The target is a RidA family protein from Halobacteria.

Target sequence: MKPIEPAGHSPPVPISPGVTHDDLLFVSGQVPQEPDSGRILGDDVETQTEAVLENLESVLNEADASLDDVVKTQVFLADIADFDGMNEAYETIVPEPYPARSAVEVGGLVGDILVEIEAIAVVDRD

Starting binder, a nanobody numbered sequentially along its chain: QVQLVESGGGLVQAEGSLRLSCLVSGDTFNAILQGWYRQAPGKQREFVARILRSGGINYADSVRGRFTISKDNSKKTLYLQMGSLQPEDTAVYYCRLLLDDDYWGQGTQVTVSS

Every structure and effect described here comes from computational prediction, not from measurement.

Together, the binder mutations Leu52→Phe and Asn58→Gln seem to diminish predicted affinity sharply. Both lie in CDR2, where Leu52 rests against the target's Glu54 and Asn58 against its Thr92 and Ile93. The longer side chains may crowd this helical surface, but the variant has no reliable pose to check.

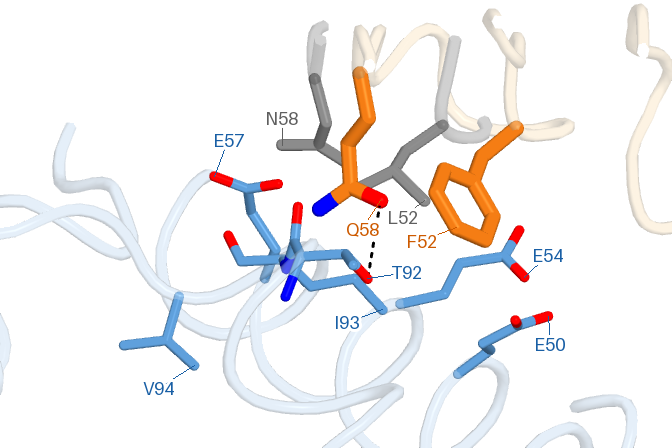
Leu52→Phe and Asn58→Gln near target Glu54, Thr92 and Ile93, with old side chains gray, new ones orange and target residues blue. The close-ups each come from a single predicted structure, whose polar contacts are dashed; a bond that most other predictions lack is treated as absent in the text.

Predicted binding strength for the variant with Leu52→Arg, Gly56→His, Leu99→Val and Asp102→Leu is far lower than for the starting design. The model cannot place it with confidence. Three of the replaced residues only graze the target, so suspicion falls on losing Leu52, although four simultaneous mutations cannot establish that.

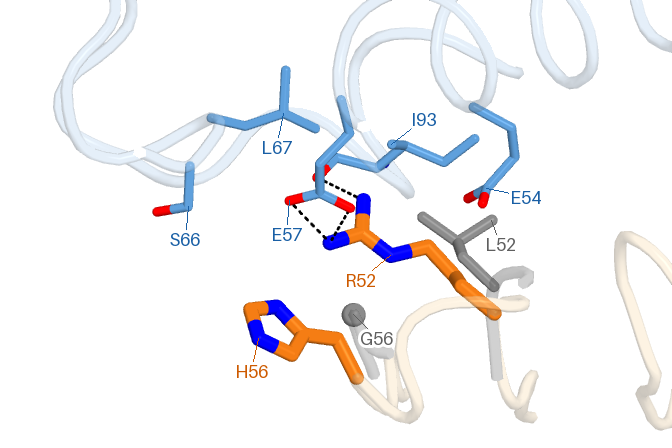
Leu52→Arg and Gly56→His near target Glu54, Glu57 and Leu67.

Should Leu52→Ile be made alone, recognition of the target is expected to deteriorate greatly. Again no dependable pose emerges. Isoleucine matches leucine in size and hydrophobicity but branches closer to the backbone, which suggests that this position beside the target's Glu54 depends on leucine's particular shape.

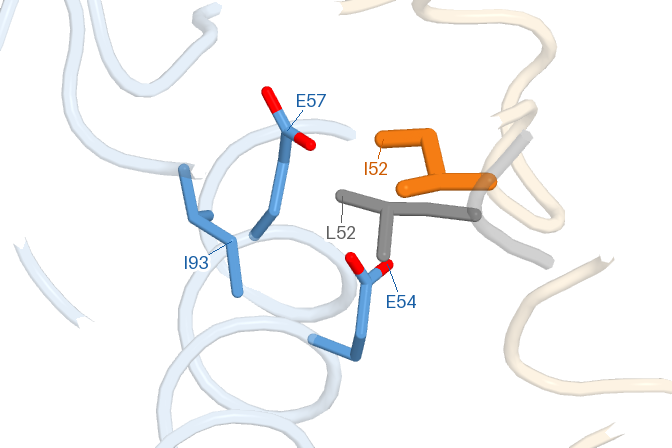
Leu52→Ile near target Glu54, Glu57 and Ile93.

Carrying Arg50→Thr and Asn58→Asp, the nanobody is predicted to be a much weaker binder, with no settled pose. Its Arg50 in CDR2 forms a salt bridge with the target's Glu50, hydrogen-bonds to Thr92 and lies against Ile93. Threonine lacks that reach and charge, while aspartate adds negative charge near an acidic surface. Either could be costly.

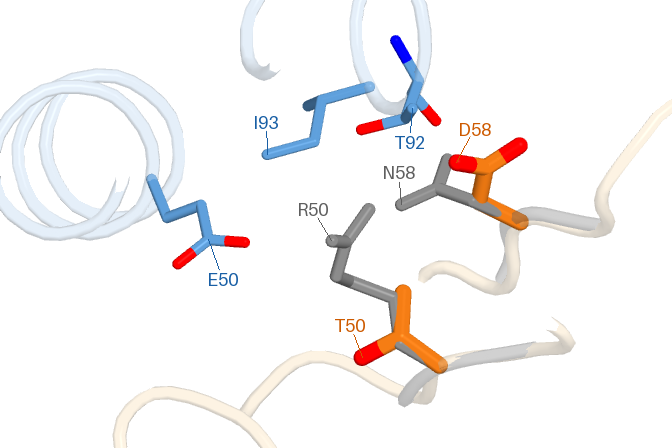
Arg50→Thr and Asn58→Asp, overlaid on the earlier pose, near target Glu50, Thr92 and Ile93.

The combination Gln34→Met, Ser54→Ala, Gly56→Ser and Asp100→Glu seems to enhance predicted affinity. In CDR2, Ala54 gives up serine's side-chain hydrogen bonds but keeps the backbone ones to the target's Glu54 and Asn61. Ser56 hydrogen-bonds to target Glu57, which glycine only brushed. In CDR3, the longer Glu100 gains a salt bridge to target Arg39 and a hydrogen bond to Ser37, though it approaches the like-charged Glu34. Binder position 34 makes no steady contact before or after. The credit cannot be divided, and all four mutations carry forward in the best design so far.

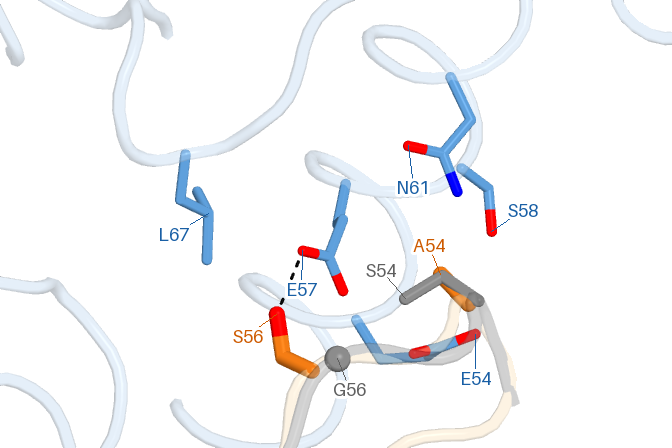
Ser54→Ala and Gly56→Ser near target Glu54, Glu57 and Asn61.

With Ser56→Gly, Glu100→Asp, Asp101→Glu and Asp102→Val, computed binding strength is lower than for the best design so far. The binder loses Ser56's hydrogen bonds to target Glu57, and the salt bridges from Glu100 and Asp101 to target Arg39. Val102 settles against target Thr47, apparently too little to compensate.

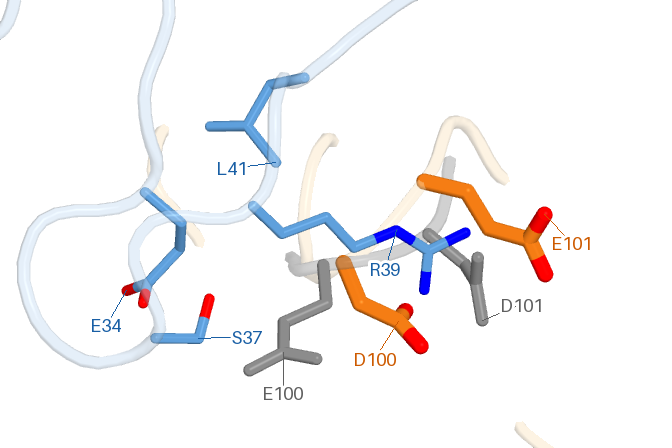
Glu100→Asp and Asp101→Glu near target Glu34, Ser37 and Arg39.

Should Ile32→Lys, Arg53→Ala, Leu98→Thr and Asp102→Ser be made, predicted recognition deteriorates severely. The pose becomes uncertain, so only the old contacts offer clues. The binder's Ile32 in CDR1 lies against target Glu34, Leu41 and Glu54, its Arg53 pairs with target Glu34, and its Leu98 covers target Thr47. Removing hydrophobic surface and a salt bridge together plausibly explains the drop.

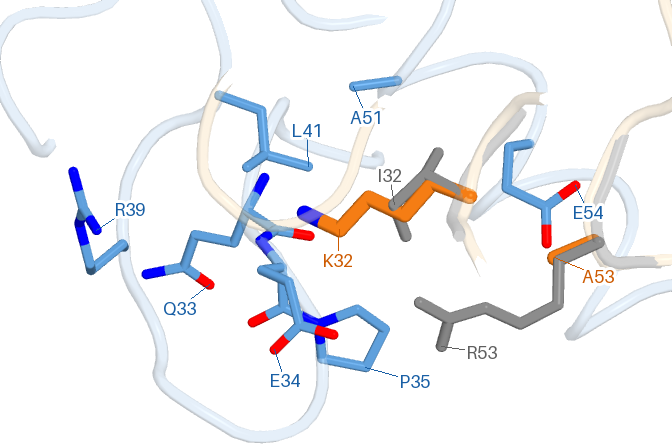
Ile32→Lys and Arg53→Ala, overlaid on the earlier pose, near target Glu34, Leu41 and Glu54.

Carrying Ile32→Tyr, the nanobody is probably a weaker binder in the model than the best design so far. The ring extends its contacts to target Pro35, Ala51 and Asn55, with hydrogen bonds to Asn55 and the Gln33 backbone. Meanwhile, the binder's Glu100 loses its salt bridge to Arg39 and its bond to Ser37. More contact at one position need not improve the whole interface.

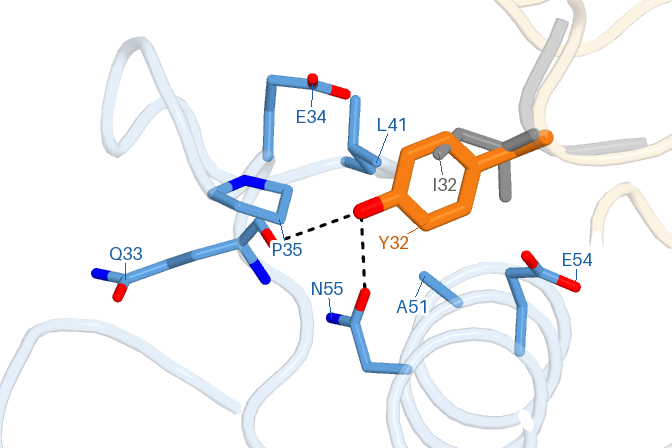
Ile32→Tyr near target Gln33, Pro35, Ala51 and Asn55.

Leu99→Tyr with Asp102→Val seems to diminish modelled affinity. Both CDR3 positions stay on the fringe, with Tyr99 skimming target Glu34 and Leu41, and Val102 skimming Thr47. They gain little, while the binder's Glu100 loses its bond to Ser37 and its Asp101 no longer pairs with Arg39.

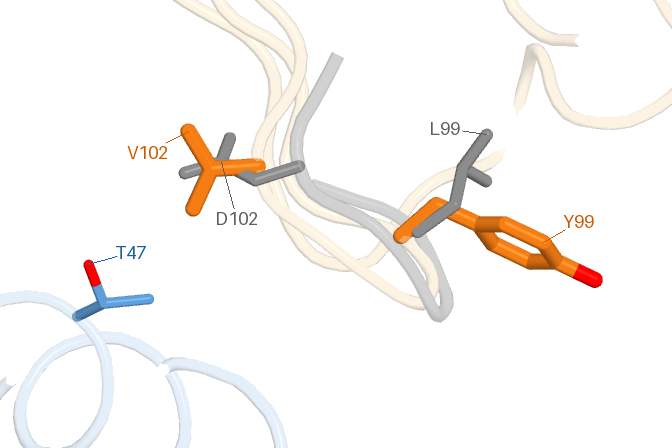
Leu99→Tyr and Asp102→Val with target Thr47.

For the variant combining Ile32→Tyr and Leu99→Tyr, predicted binding strength is far below that of the best design so far. Tyr32 again reaches target Asn55, and Tyr99 remains peripheral. The binder's salt bridges from Arg53 to Glu34 and from Glu100 to Arg39 both disappear, so the two rings may disturb the fit against this target loop.

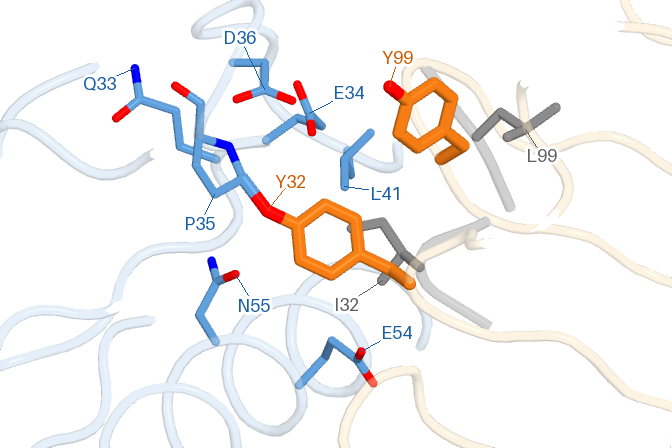
Ile32→Tyr and Leu99→Tyr near target Glu34, Pro35, Leu41 and Asn55.

Should Ile32→Tyr be paired with Asp102→Val, recognition is expected to deteriorate. Tyr32 hydrogen-bonds to the target's Asn55 and Ala51 backbone, Val102 hardly meets Thr47, and the binder's Glu100 again loses its links to Ser37 and Arg39. Valine at 102 does not rescue the tyrosine.

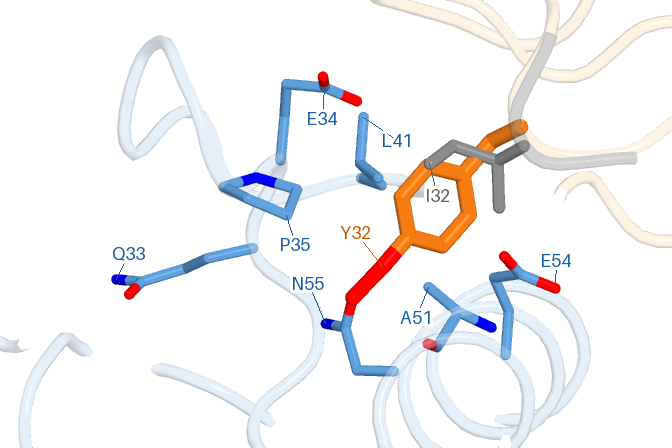
Ile32→Tyr near target Pro35, Ala51, Glu54 and Asn55.

Carrying Leu33→Val and Asp102→Val, the nanobody is predicted to be a stronger binder than the best design so far. The smaller Val33 in CDR1 keeps leucine's contact with target Glu50, Val102 stays marginal, and the binder's Leu98 regains contact with target Leu41. Glu100 moves away from the repulsive target Glu34 but also loses its Ser37 bond and Arg39 salt bridge, so those losses alone cannot account for the earlier declines. The contacts do not clearly explain the gain. Both mutations carry forward.

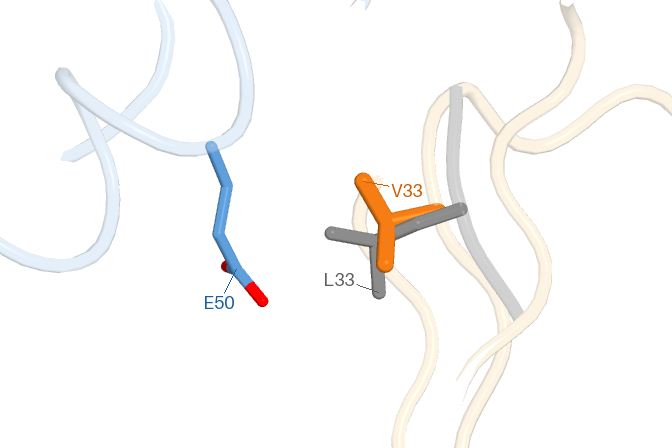
Leu33→Val beside target Glu50.

Together, Val33→Lys, Ser56→Arg, Arg96→Glu and Leu99→Arg seem to diminish predicted affinity drastically, leaving no credible pose. The binder's Arg96 in CDR3 hydrogen-bonds to target Thr47 and forms a salt bridge with Glu50, which a glutamate would repel. Ser56's hydroxyl is also lost. Positive charges added elsewhere do not compensate, even on this acidic target.

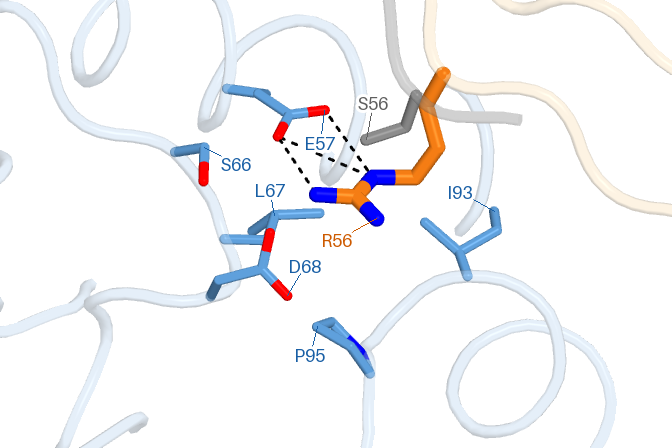
Ser56→Arg near target Glu57, Leu67 and Asp68.

Predicted binding strength for Ile32→Tyr, now made alongside Val33 and Val102, is higher than for the best design so far, and the mutation is kept. Isoleucine touches target Leu41 and Glu54; tyrosine retains both, adds Pro35 and Glu34, and hydrogen-bonds to Glu34 instead of Asn55. This variant differs from the earlier Tyr32 and Val102 pairing only at binder position 33, so the smaller neighbor probably lets the ring sit more favorably.

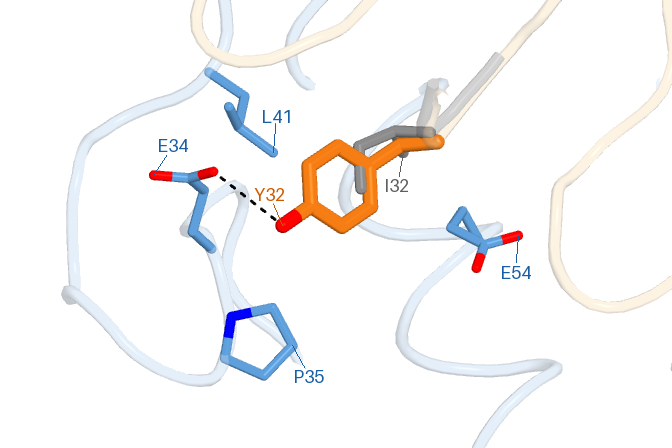
Ile32→Tyr near target Glu34, Pro35, Leu41 and Glu54.

Should Asn58→Lys be made, modelled recognition deteriorates sharply. Asparagine lies against target Thr92 and Ile93 and hydrogen-bonds to the Thr92 backbone. Lysine reaches past them to the target's Tyr98 and the backbone of Glu91 and Val94. The binder appears to shift, as its Arg50 and Val33 both leave target Glu50, and the new bonds probably cannot replace that lost salt bridge.

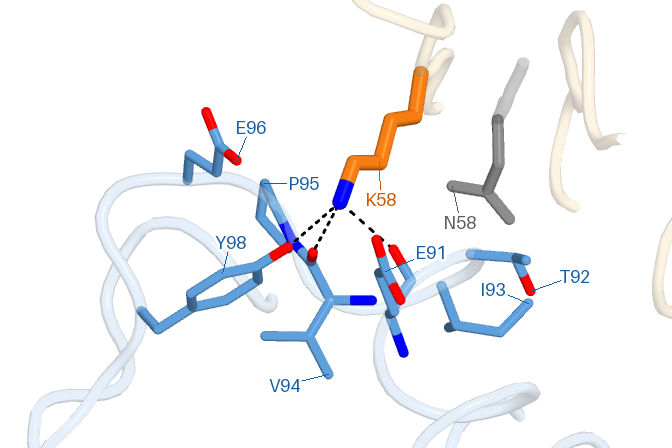
Asn58→Lys near target Glu91, Thr92, Val94 and Tyr98.

Carrying Tyr32→Ile, Arg50→Lys, Arg96→His and Leu98→Glu, the nanobody is expected to be a far weaker binder, and its pose is unresolved. Both arginines that pair with target Glu50 are replaced: lysine offers fewer hydrogen bonds, and histidine is shorter and mostly neutral. The tyrosine ring is gone too, and an acid replaces the leucine against target Leu41 and Thr47. Any of these could contribute.

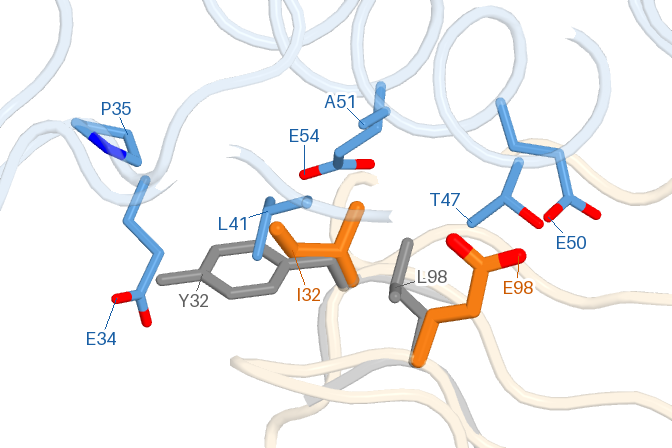
Tyr32→Ile and Leu98→Glu, overlaid on the earlier pose, near target Glu34, Leu41, Thr47 and Glu50.

The best design overall carries Ile32→Tyr, Leu33→Val, Gln34→Met, Ser54→Ala, Gly56→Ser, Asp100→Glu and Asp102→Val. It has a confidently modelled interface and is predicted to bind far better than the starting design.

Its sequence is: QVQLVESGGGLVQAEGSLRLSCLVSGDTFNAYVMGWYRQAPGKQREFVARILRAGSINYADSVRGRFTISKDNSKKTLYLQMGSLQPEDTAVYYCRLLLEDVYWGQGTQVTVSS

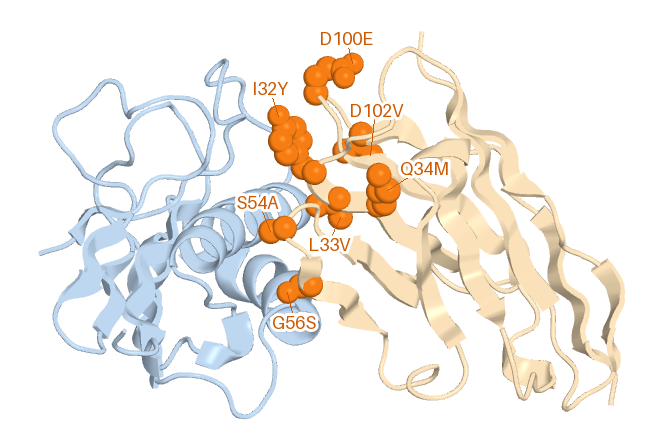
The whole final complex, with the target pale blue, the binder pale orange and side chains that differ from the start as orange spheres.

The predictions favor a binder that meets the target's Glu50 with arginines at positions 50 and 96, although neither was mutated alone. Along the same target helix, they favor binder Leu52 against Glu54, a small residue at binder position 54 whose backbone bonds to Glu54 and Asn61, and Ser56 bonded to Glu57. The target's Thr92 and Ile93 suit the binder's compact Asn58, with its framework Phe47 also touching Thr92.

On the target's loop side, the predictions favor Tyr32 against Glu34, Pro35 and Leu41, but only with Val33 beside it. The binder's Leu98 supplies hydrophobic cover for target Leu41 and Thr47, and its Glu100 contacts Arg39 without needing a salt bridge. The changes to avoid are replacing Leu52, even with isoleucine, lengthening or charging binder position 58, putting tyrosine at the peripheral position 99, and trading the arginines at target Glu50 for positive charge elsewhere.